Designing a nanobody against a DsbD N-terminal domain protein

The target is a Bacteroidota protein containing a thiol:disulfide interchange protein DsbD N-terminal domain: MEKHCAMKDMRTIALALSLFAGLPLSAQLNPVSWTFESRALGEGEYELVMTADLDPGWNIYSQYLESDDGPVRTSFYFELPDGVELLGKTSEEGHRKEGYDSLFDMNVVKFSGRVVFRQRVKAPAGGHIQGAVEYMTCDDERCLPPREVPFSIALQ

The starting binder is a nanobody (VHH): EVQLVESGGGLVQPGGSLRLSCAASGFPLGEYGMSWVRQAPGKGLEWVSYISRLRKRTNYADSVKGRFTISRDNSKNTLYLQMNSLRAEDTASYYCARDDDDEDEGIVWGQGTLVTVSS

Computed backbone of the complex, before any changes:
Amino acid sequence: MEKHCAMKDMRTIALALSLFAGLPLSAQLNPVSWTFESRALGEGEYELVMTADLDPGWNIYSQYLESDDGPVRTSFYFELPDGVELLGKTSEEGHRKEGYDSLFDMNVVKFSGRVVFRQRVKAPAGGHIQGAVEYMTCDDERCLPPREVPFSIALQ
Amino acid sequence: EVQLVESGGGLVQPGGSLRLSCAASGFPLGEYGMSWVRQAPGKGLEWVSYISRLRKRTNYADSVKGRFTISRDNSKNTLYLQMNSLRAEDTASYYCARDDDDEDEGIVWGQGTLVTVSS
């Protein structure tokens, strides 16, 4: 039996708020889609490829911002069990914009469209690399709450 | 069952201070990134602040930077927002939010607590 009154289900209240203002678009919008894959480089090395596809008008922020006082930077967290080693930094490739961002009143580096992040690793064959990406996405007027997306990348 | 319950809202004069609490149950709060989000009357949601699980890093919307402080006490499973130098434009319902580590379930929201900043 449903015990909730008409306006008392917190999920129902949240959905109603989502539908009335900009919230339905924000709550239904997931403007960043991630894909994760790898490719073998030979001799026990792999390249991890983490791709963000952003809806038009949305941006994510570089891992290498000059300040921590602004937007939440993109950050990759990799689990490193025995035999797994990161080689070098995670690279960023995409439509890069560097300059003043009015939402944070500072200069930032951000990306739109498709952004490809690449990380070389040394690892045993046939496994998976576990981890997560933390990111924030904003359009010209607002930011969505930061997200953390877990991944398990097959080494192939 | 995962729940978030906000408290501590109320009427406060401009320039005043208020501390909001968000009690989490059904999950260990310290294992998740947590946000405060607000909604002014007749407006959409505005992200306010974030605290990360891994680096204990905090981030703020420019509109509240320097006035608001997000923190948490993992032993009490509680998230906080200290709001100082309050302004009329801070009037809103304030929600805490947990990111969902399973994208199919979406963000977990609390019920909200109303803050009114008025003379």

At the site, binder W47 in the framework rests against target F104, M136, C143, P145 and P146. The binder's CDR2 loop faces target V72, E134 and E148, while CDR3 lies along target residues 145 to 148. Numbering is sequential along each chain and follows no antibody scheme.

However plausible, all structures and binding effects here are computed, not measured. Each step mutates the parent, meaning the best design so far.

1. Q: Binder Y50 in CDR2 lies against target V72, E134 and P146 and hydrogen-bonds to E134, while binder R57 sits near the like-charged target R73. What does Y50L+R57Y do? A: The variant is predicted to bind far more weakly and is dropped. It has no reliable pose to inspect. Losing the tyrosine's ring and hydroxyl is a likely cause, though R57Y may contribute.

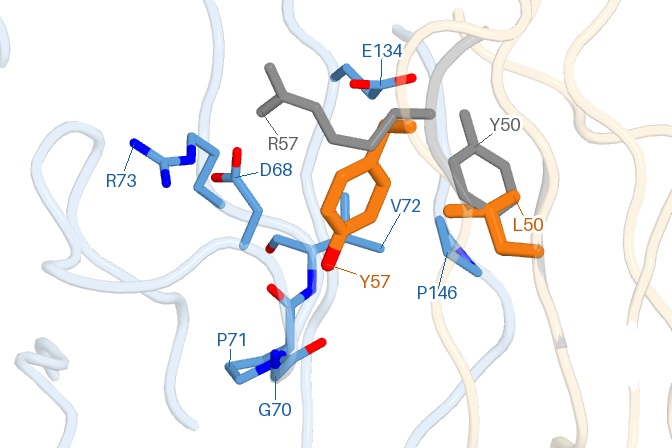
Y50L+R57Y on the parent's pose, with old side chains gray, new ones orange, and target residues including V72, R73, E134 and P146 blue. Here and below, any dashes link polar atoms that lie close in one sampled model; the description keeps to bonds found in a majority of the models.

2. Q: Near binder Y50, S52 only grazes target E134. How does Y50G+S52D fare? A: Predicted binding is again far weaker, so the parent stays. The binder cannot be placed with confidence. Glycine removes the whole tyrosine side chain, and aspartate may also repel E134.

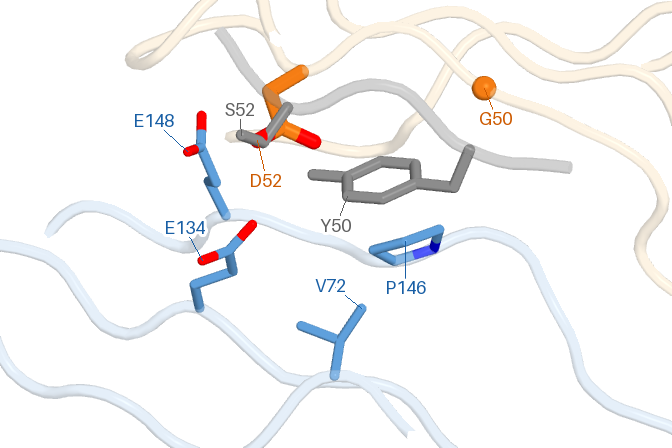
Y50G+S52D beside target V72, E134, P146 and E148.

3. Q: What follows from S52K+R57L, which replaces the binder's serine near target E134 and its arginine near target R73? A: This pair is predicted to bind far more weakly and is discarded. No dependable pose emerges. The charges look favorable on paper, but lysine may be too long for this spot, or the arginine may be more useful than it appears.

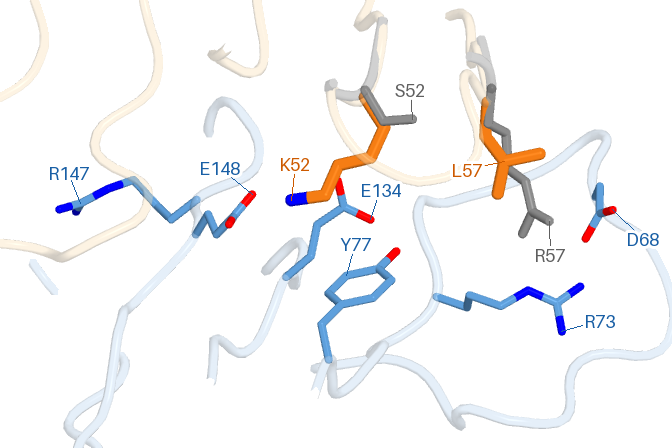
S52K+R57L on the parent's pose, with target R73, Y77, E134 and E148.

4. Q: Binder L54 in CDR2 has no lasting contact, and E103 in CDR3 brushes target N30 and R147. What is the effect of L54S+E103L? A: Binding is predicted to be far weaker, and the parent stands. The variant's placement is uncertain, and the sparse original contacts do not explain so large a loss.

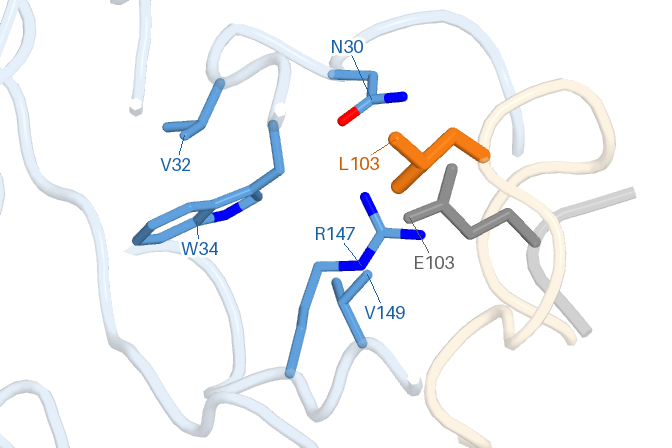
E103L with target N30, V32, W34, R147 and V149.

5. Q: Binder N59 in CDR2 hydrogen-bonds to the backbone of target G70 and touches V72 in the same loop. What happens with N59V? A: The mutant is predicted to bind far more weakly, so asparagine stays. Valine still touches V72, but its side chain cannot hydrogen-bond. The binder shifts, its L45 leaves target L23, and its S52 and R55 gain hydrogen bonds to target E134 and S75, respectively. These gains apparently cannot make up for losing an anchor on the target loop.

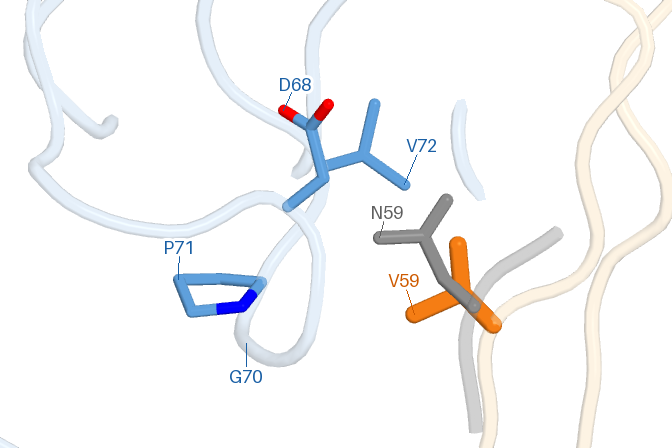
N59V beside target D68, G70, P71 and V72.

6. Q: Neither binder R55 in CDR2 nor E105 in CDR3 touches the target consistently. What does R55K+E105Q do? A: It is predicted to bind more tightly and becomes the parent. Neither new residue makes a lasting contact, but the pose adjusts and binder S52 gains a hydrogen bond to target E134. The benefit seems indirect and cannot be assigned to either mutation alone.

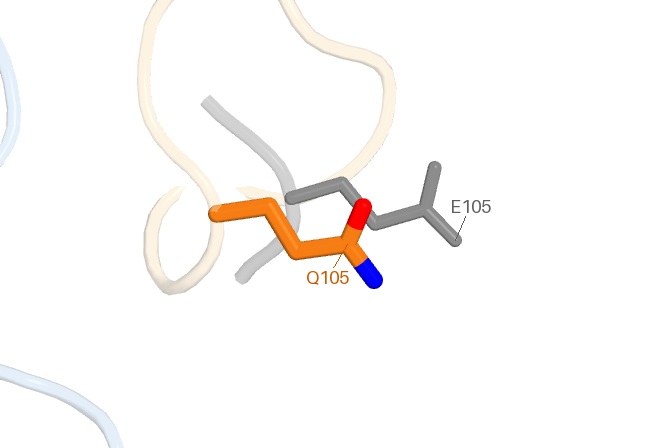
E105Q, with no target residue near enough to be drawn.

7. Q: Binder D99 in CDR3 lies against target R147 and E148, forming a salt bridge with the first and a hydrogen bond to the backbone of the second. How does D99Q compare? A: Weaker binding is predicted, and D99 is retained. Glutamine touches target P146 and R147 but makes neither polar link. In the altered pose, binder R57 gains a hydrogen bond to target Y77 and a salt bridge with E134. The lost links of the aspartate probably matter more.

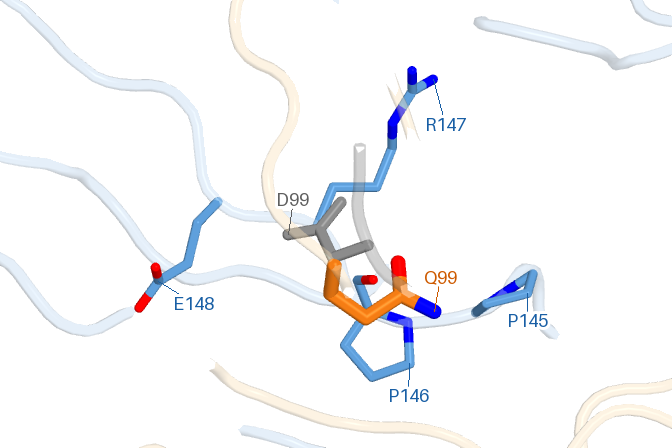
D99Q with target P145, P146, R147 and E148.

8. Q: Binder I107 in CDR3 rests on target P145 and R147. What comes of I107F? A: The variant is predicted to bind more tightly and is carried forward. Phenylalanine meets the same two residues as the pose shifts. Its flat ring may cover the proline and the arginine's long side chain better than branched isoleucine does.

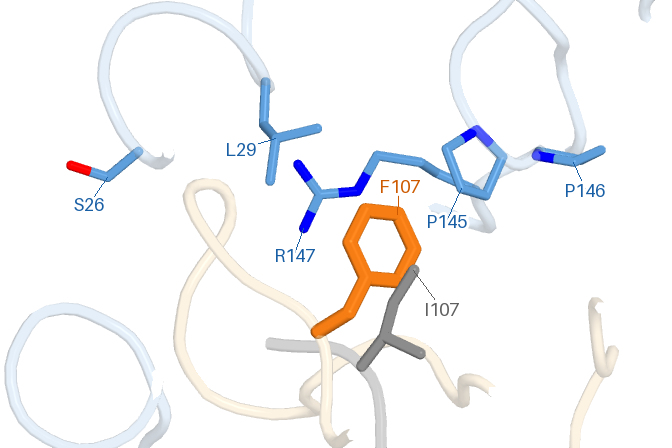
I107F among target S26, L29, P145, P146 and R147.

9. Q: Binder S35 in CDR1 lightly touches target P145 and P146, and binder V108 in CDR3 has no regular partner on the target. What about S35H+V108M? A: The pair is predicted to bind far more weakly and is set aside. There is no trustworthy pose. Histidine may fit poorly in the serine's place beside the prolines, but V108M could also be responsible.

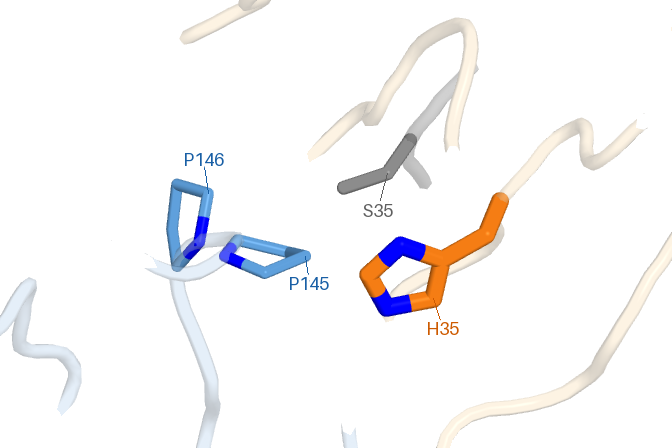
S35H next to target P145 and P146.

10. Q: In CDR3, binder D104 grazes target N30, and binder Q105 grazes target S26. What does D104N+Q105E do? A: Predicted binding is about the same, so the parent is kept. After a shift in pose, binder N104 has no persistent contact, and the backbone of binder E105 hydrogen-bonds to target R147. The loop's net charge is unchanged, so the two mutations may offset each other.

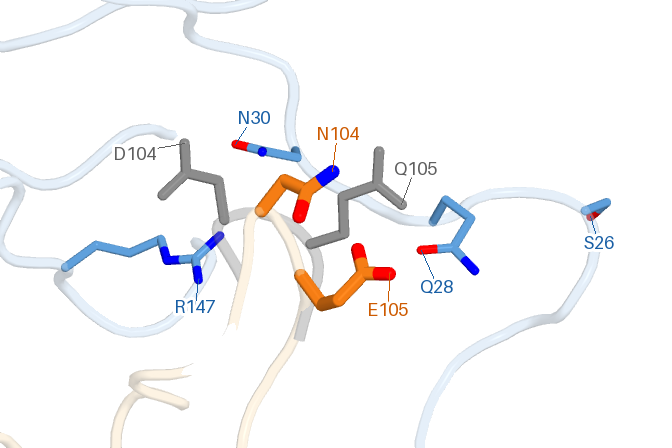
D104N+Q105E with target S26, Q28, N30 and R147.

11. Q: Binder Y50 still contacts target V72, E134 and P146, with its hydrogen bond to E134. What happens with Y50I alone? A: It is predicted to bind far more weakly, and tyrosine remains. No reliable complex is modelled. This single mutation isolates position 50: a hydrophobic side chain is apparently not enough. A need for the ring, the hydroxyl or both would also fit steps 1 and 2.

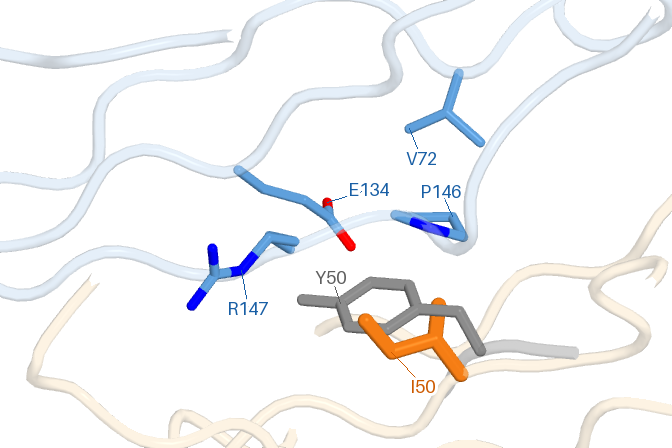
Y50I beside target V72, E134, P146 and R147.

12. Q: Binder R53 in CDR2 forms a salt bridge with target E148, while binder R98 in CDR3 makes no sustained contact. How does R53E+R98E fare? A: The prediction is for weaker binding, and both arginines stay. The binder moves, and neither glutamate holds a contact with the target. Turning attraction to E148 into repulsion is a plausible cause, though R98E may act indirectly.

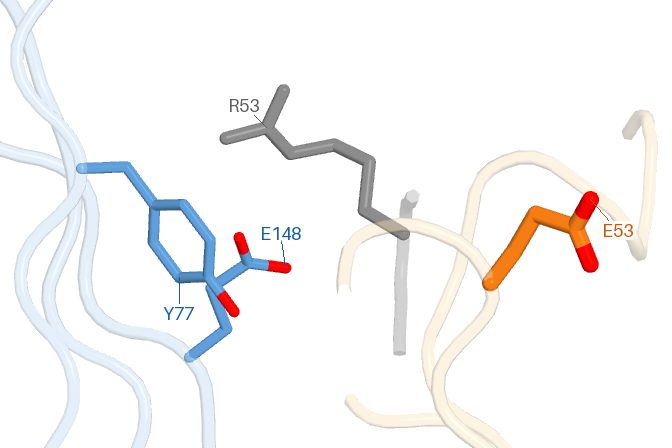
R53E with target Y77 and E148.

13. Q: In CDR1, binder Y32 has no lasting contact, and S35 just reaches target P145 and P146. What follows from Y32W+S35G? A: This variant is predicted to bind far more weakly and is not kept. Its pose is unresolved. Together with step 9, this hints that serine suits position 35 better than a larger or smaller residue, but both steps include a second mutation.

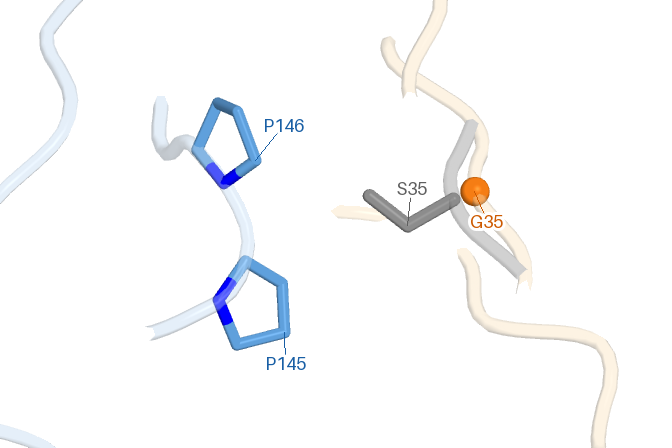
S35G on the parent's pose, beside target P145 and P146.

14. Q: Binder L54 still has no consistent contact, and binder E103 brushes target R147. What is the effect of L54I+E103P? A: The pair is predicted to bind more tightly and gives a new parent. In the shifted pose, binder I54 meets target Y77, while binder P103 rests on target V149 and makes a backbone hydrogen bond to N30. A backbone hydrogen bond to target R147 passes from binder G106 to Q105. Added packing and a stiffer CDR3 may both help. Step 4 changes the same positions with the opposite result, so removing E103 does not guarantee a gain.

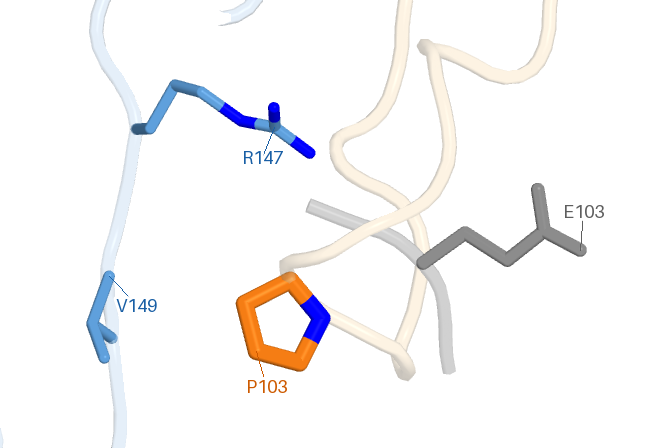
E103P near target R147 and V149, with the earlier binder laid onto the variant's pose.

15. Q: Binder I54 now lies against target Y77, and binder G106 in CDR3 skims target R147. What does I54T+G106F do? A: Far weaker binding is predicted, and the parent is unchanged. Binder T54 loses hold of Y77, and F106 only grazes target Q28. As the pose moves, binder W47 leaves target F104, binder S52 loses its hydrogen bond to E134, and binder R53 no longer packs against E148. A bulky replacement for glycine may displace the binder, while threonine offers less nonpolar surface; their shares cannot be separated.

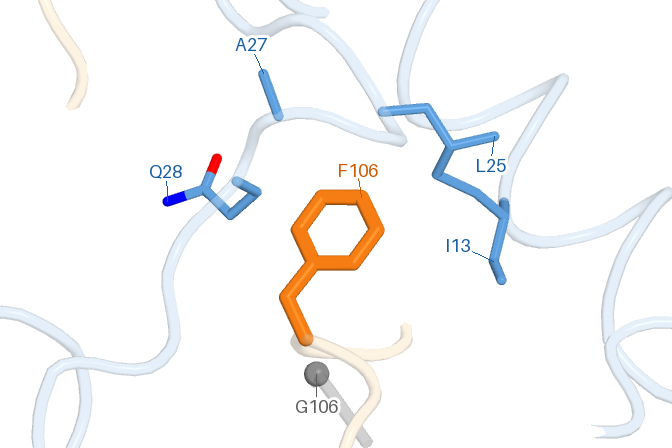
G106F with target I13, L25, A27 and Q28.

The best design overall comes from step 14 and carries L54I+R55K+E103P+E105Q+I107F. It has a confidently modelled interface and is predicted to bind far more tightly than the starting nanobody.

Its sequence is: EVQLVESGGGLVQPGGSLRLSCAASGFPLGEYGMSWVRQAPGKGLEWVSYISRIKKRTNYADSVKGRFTISRDNSKNTLYLQMNSLRAEDTASYYCARDDDDPDQGFVWGQGTLVTVSS

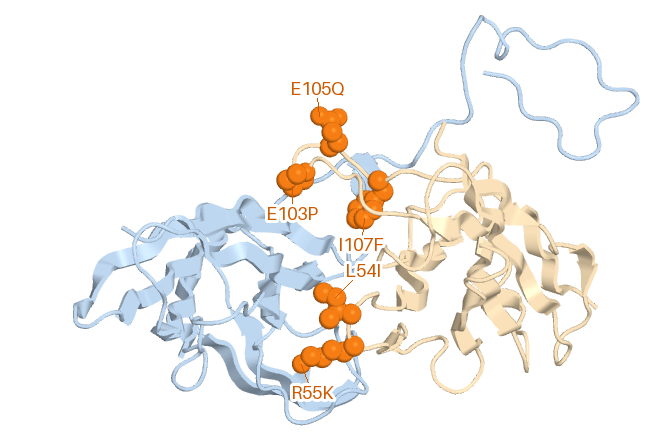
The final complex, with the target pale blue, the binder pale orange, and side chains that differ from the start as orange spheres.

What does this target want from a binder? The predictions favor aromatic side chains around target P145 and P146: binder W47, Y50 and F107. Single mutations support Y50 and F107, whereas the case for W47 rests on its contacts. Around these rings, they favor specific polar partners, most clearly binder N59 for the backbone of target G70 and an acidic D99 for target R147. With less direct support, they favor a small hydrogen-bonding S52 for target E134 and a basic R53 for target E148.

At the edges, the predictions favor binder I54 and P103 together, giving nonpolar contact with target Y77 and V149. Binder K55, which also touches Y77 in the final model, and Q105 are likewise supported only as a pair. The changes to avoid are aliphatic replacements for binder Y50 or N59 and loss of the charge at D99. Paired mutations also suggest caution about reversing the charge of binder R53, replacing S35 or S52, putting a small polar residue at 54, or adding bulk at G106.